Designing a nanobody against a plant SWIM-type domain-containing protein

A helical surface that mixes charged and oily side chains sets a binder two tasks: covering the nonpolar patches, and giving partners to the polar groups it takes out of water. The site considered here, on a SWIM-type domain-containing protein from land plants (Embryophyta), is such a surface, and the binder is a nanobody. All structures and binding outcomes below are computed, and none comes from an assay.

Target sequence: MSASSLVADTVWKTIESTQSVTEEQLSILHFLFGKNLERATKIVDQRGVKKISGQPSGRSIFQVVGESRRKEEYFCFPEHYCACYSFFYDIVNRGEQLCCKHQLAARLAAALGAFIDVKVSDEQLALLLIKL

Starting nanobody: QLQLVESGGGLVQPGGSLRLSCEASGFTFSKKVMYWYRQAPGKQRELVAFILSSGTTEYADSVKGRFTISRDNAKNTVYLQMNSLRPEDTAIYYCVTSGASGVAFDLYWGKGTPVTVSS

Folding the sequences together gives this model.
């Protein structure tokens, strides 16, 4: 685990425990994640993150929409950053970035409780997951 | 009204030194993170250094050991001391601060001060 990963984990846990984010915390995250963090904050502020929860299981996934466009929607797991193809291609395979903007948006929204809560049946959730 | 005014740029020979200053107004300076960015010709803007309100600093790898960021909260001023300058340090240097509205995070940029390092 890198020093950057430990610093980021500490900041995320603090945001989650306080249910708030300070400008200084965002500056630290911006240093680590660059413009992807900047874009992620805009997505969260514009209500671009949904938490989709299956009933009755309570299992959930996050859905993140593009900034000013609804052209692309991404399903993300906060603990795994992003389960979408772009996460595995750009971050895991190429090692060029720590996180994509959609992963960061999902993580930030989850930590703050700043998401649109959507409830579906467990069957509907399973159908969404197959499309991943 | 938020204003960031950089000064101290100029022409310097390789190995020389410059001290950049940025005078800030229109916000509570002592509570703000302050940054220096630069943009070399034909390149994207890149972070050079930042200083937290606490005084904690960080630097881009390319400038570590050569550049020092500091602040004087009494003067609402952030500095960049640039030593051992190289031709690749040639850029427009920008004073930057951050702002948040709700969760949205934005950067606010000064006009920049040009630095040229050449023989």

Numbering runs sequentially along each chain, without an antibody scheme, and residues belong to the nanobody unless marked as the target's. In CDR1, K32 forms a salt bridge with target E23, and Y35 hydrogen-bonds to target S27. In CDR2, S53 hydrogen-bonds to target E24, while F50 joins framework L47 against target F31. CDR3 lays V103 and F105 across the helices. Each variant is built from and compared with the best design so far, called the reference.

The first variant combines V33E and F105W, and predicted affinity decreases. In the reference, V33 rests against target E24 and S27, while F105 sits among target L26, S27, H30 and T41. The variant cannot be placed reliably. Charge repulsion at 33 and crowding at 105 are both plausible causes.

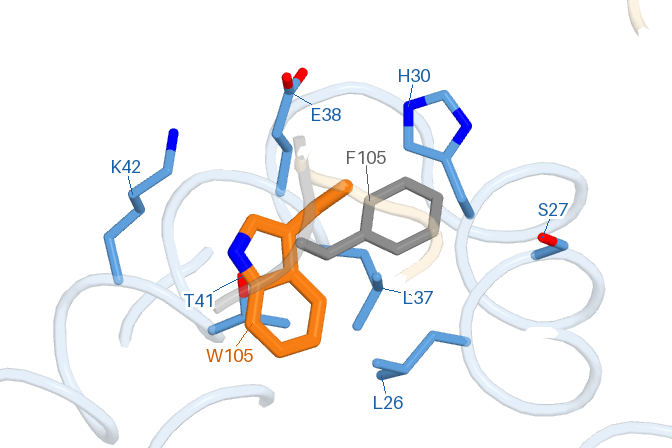
F105W overlaid on the reference pose near target L26, H30 and T41, with the old side chain gray, the new one orange and target residues blue. Throughout, dashed lines are the polar contacts of just the one model drawn; some don't hold up in repeat predictions, and the text doesn't count them.

F105H alone underperforms in silico. Phenylalanine provides side-chain packing and a backbone hydrogen bond to target T41, whereas the histidine variant has no dependable pose. A smaller, more polar ring probably covers this patch less well.

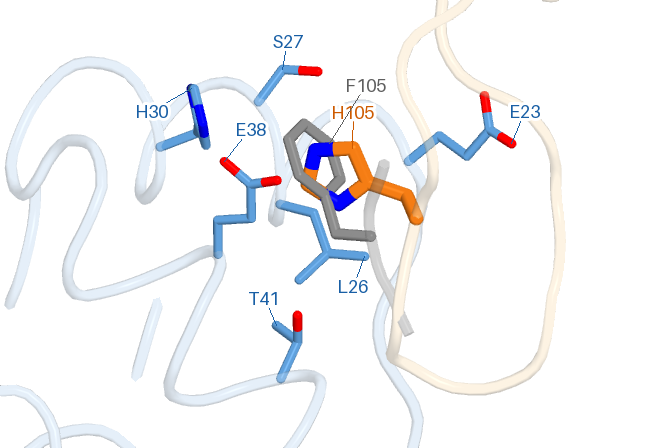
F105H beside target L26, S27, H30 and T41.

V103K is predicted to be damaging. Valine lies against target V44 and L112, both nonpolar. The lysine's placement is uncertain, but burying a charge there would likely be costly.

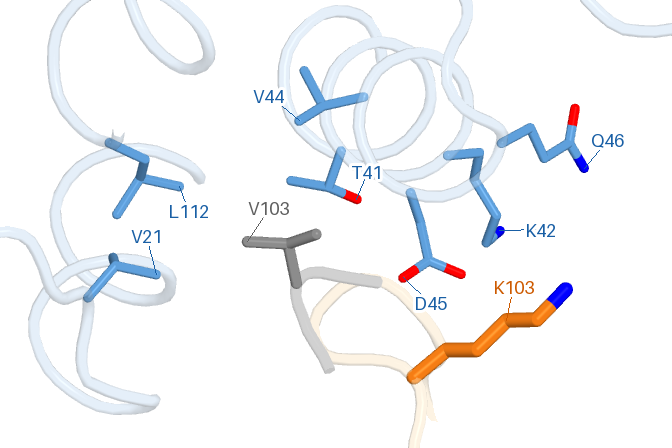
V103K overlaid on the reference pose near target V44, D45 and L112.

E58F, in CDR2, brings a predicted gain. Glutamate has no lasting contact, and phenylalanine only grazes target I28. So light a touch explains little, and removing an acid near an acidic helix may also help. This variant becomes the reference.

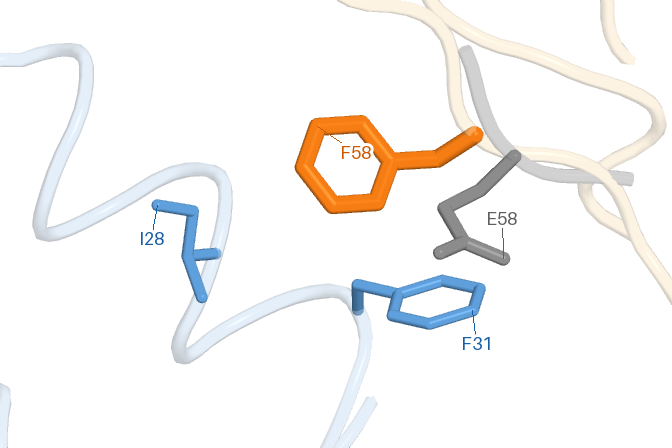
E58F with target I28 and F31.

S54E, G102L, V103L and F105L together give a large predicted loss. Beforehand, CDR2's S54 brushes target E24, G102 makes no regular contact, and V103 nestles among target T41, V44, L108 and L112. No trustworthy pose remains. An acid beside target E24, a stiffer CDR3 or the missing ring at 105 could each contribute.

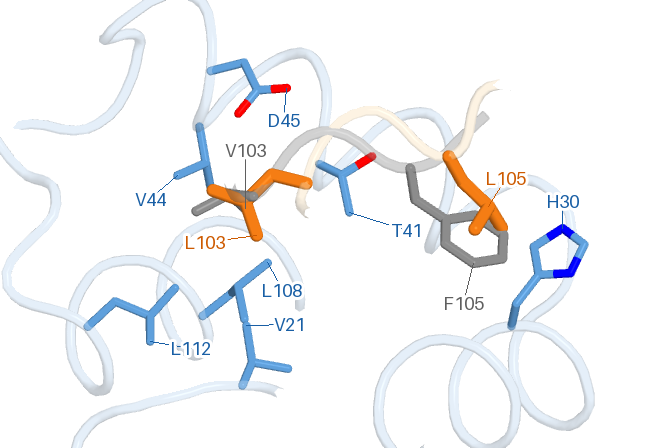
V103L and F105L near target H30, T41, V44 and L112.

V103I by itself is predicted to be tolerated. Isoleucine keeps target V44 and L112 and adds a backbone hydrogen bond to target D45, but gives up target T41 and L108. The trade appears even, and the reference keeps valine.

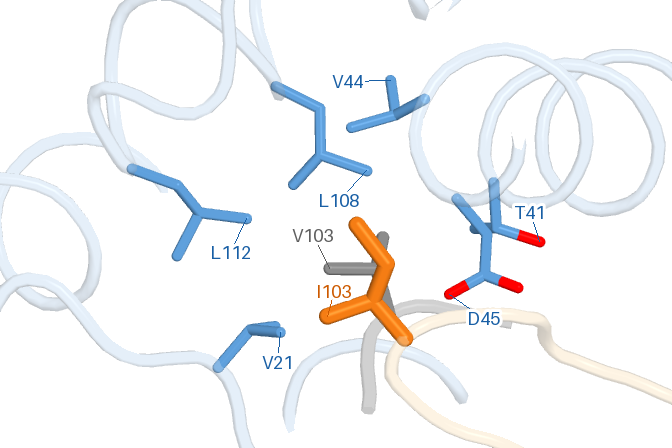
V103I among target V44, D45, L108 and L112.

With K32R, S54N, S98T and L107V, predicted affinity decreases sharply. In the reference, K32 and CDR3's S98 both make polar contacts with target E23, while L107 skims target H30 and E38. These conservative-looking changes may disturb the fit around target E23, but without a reliable pose none can be singled out.

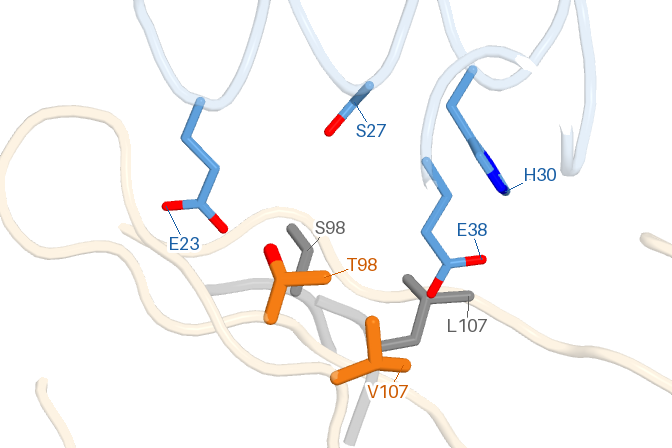
S98T and L107V overlaid on the reference pose near target E23, S27, H30 and E38.

S98M with V103I outperforms the reference in silico. Methionine gives up serine's hydrogen bond to target E23 but still lies along that residue and reaches target L26. I103 contacts target V44, D45 and L112, and V33 gains a backbone hydrogen bond to target E23. Since V103I alone is neutral, methionine's longer nonpolar reach probably makes the difference, at least alongside isoleucine. Both changes are carried forward.

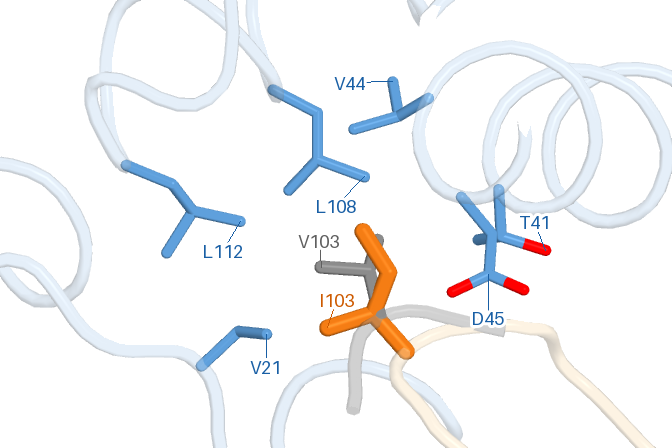
V103I with target T41, V44, D45 and L112.

S53T with L107F leaves predicted affinity about level. Threonine preserves serine's hydrogen bonds to target E24 and adds packing, while F107 meets target H30 where leucine now has no stable contact. The added contacts bring no clear benefit, and the reference stands.

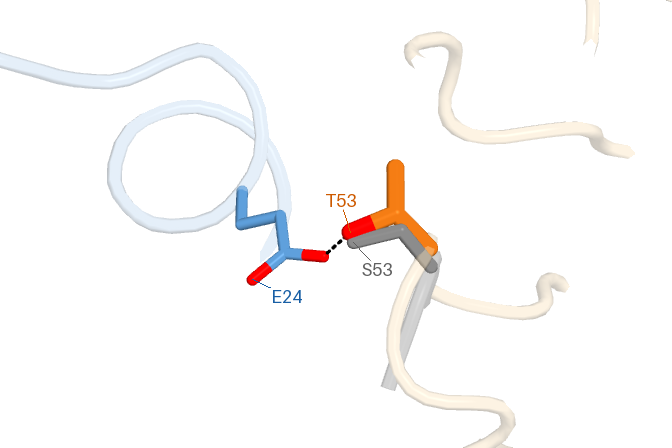
S53T beside target E24.

The predicted effect of A100L with D106S, both in CDR3, is neutral. Unlike alanine, L100 reaches target E23 and L26, while neither residue at 106 holds a contact. F105 loses target L26 and its hydrogen bond to target T41, perhaps offsetting the new packing. The pair is not adopted.

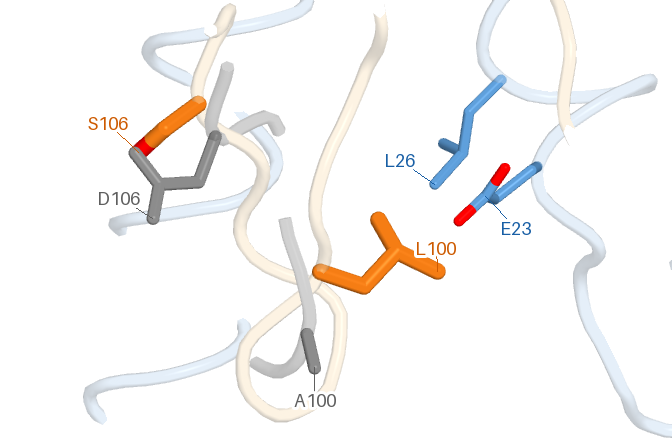
A100L and D106S with target E23 and L26.

F58W is predicted to be strongly damaging. F58 by now lies against target I28 and F31, and tryptophan retains only the latter. V33 also loses its hold on target E23, and F50 on target S27, suggesting that the larger ring shifts neighbouring parts of the interface.

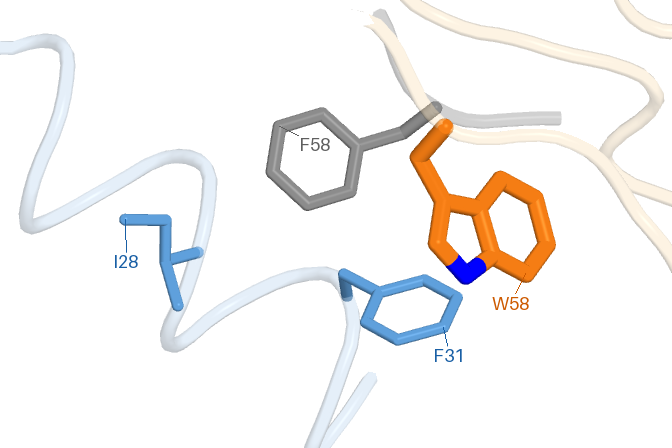
F58W beside target I28 and F31.

S53T with A104V performs much like the reference in silico. T53 again adds packing against target E24, and valine extends alanine's contact with target D45 to target K42. This extra coverage is apparently too little to matter, so the reference is unchanged.

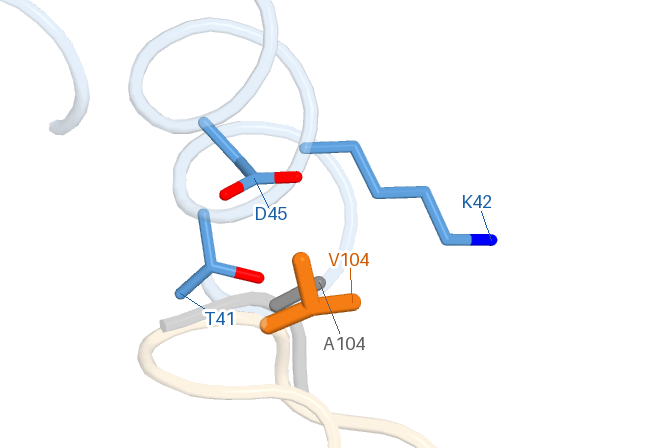
A104V near target T41, K42 and D45.

For V33Y, Y35S, M98N and F105G, the predicted effect is strongly negative. The changes enlarge a closely packed valine, shorten the hydrogen-bond partner of target S27, and remove nonpolar side chains that cover target L26. Any of these could matter, and the variant's pose is too uncertain to say more.

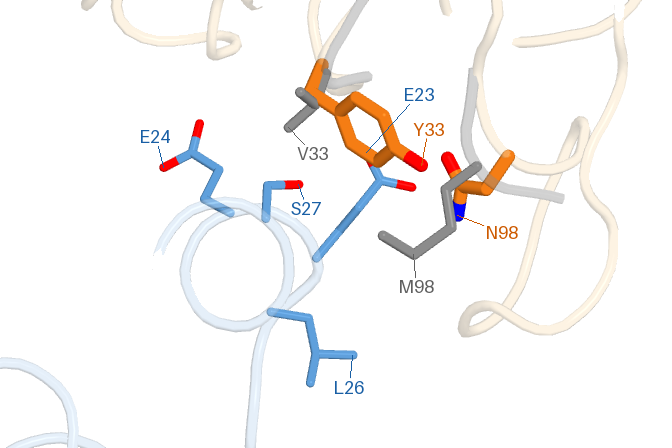
V33Y and M98N overlaid on the reference pose near target E23, E24, L26 and S27.

Combining S53T, A100L, A104V and L107F is predicted to be advantageous. T53 adds packing against target E24, L100 against target E23 and L26, V104 against target K42, and F107 against target H30. F105 gains target L37 but loses its hydrogen bond to target T41. Each change has appeared in a neutral variant, so small benefits may be accumulating. All four enter the reference.

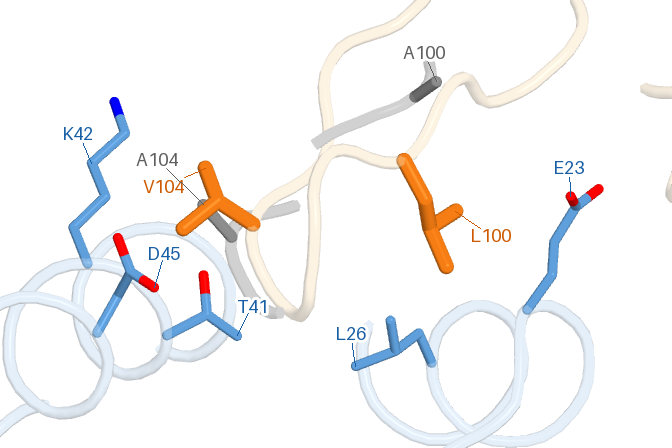
A104V and A100L with target E23, L26, K42 and D45.

S54Y with F58L is predicted to be tolerated, and neither is kept. Tyrosine, like serine, only brushes target E24. Leucine retains target F31 and loses target I28, as tryptophan does, which suggests that tryptophan's penalty owes more to bulk than to that missing contact.

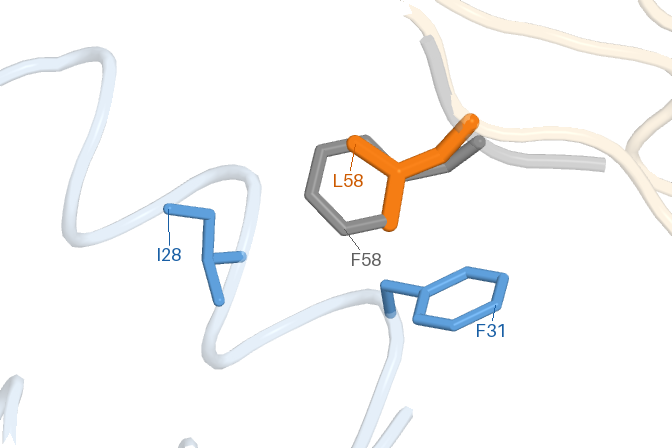
F58L beside target I28 and F31.

The best design overall carries S53T, E58F, S98M, A100L, V103I, A104V and L107F. It far outperforms the start in silico, although confidence in its modelled interface is only moderate.

Final nanobody: QLQLVESGGGLVQPGGSLRLSCEASGFTFSKKVMYWYRQAPGKQRELVAFILTSGTTFYADSVKGRFTISRDNAKNTVYLQMNSLRPEDTAIYYCVTMGLSGIVFDFYWGKGTPVTVSS

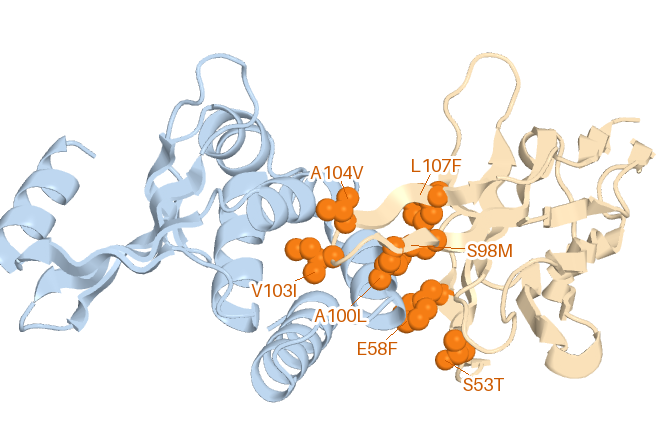
The final complex, with the target pale blue, the nanobody pale orange and side chains that differ from the start as orange spheres.

The predictions favor a binder that keeps its polar anchors and surrounds them with nonpolar packing. The anchors are lysine at 32 for target E23, a small hydroxyl side chain at 53 for target E24, and tyrosine at 35 for target S27. CDR3 supplies much of the packing, with phenylalanine at 105 between target L26, H30 and T41, valine or isoleucine at 103 for target V44 and L112, and methionine at 98 for target E23 and L26. L100, V104 and F107 help as a group with T53, probably in part by covering the carbon-rich portions of charged target residues. Position 58 suits phenylalanine near target I28 and F31, with leucine apparently acceptable. The single changes to avoid are lysine at 103, histidine at 105 and especially tryptophan at 58. Acids near target E24 also look risky, though that evidence comes only from combined changes.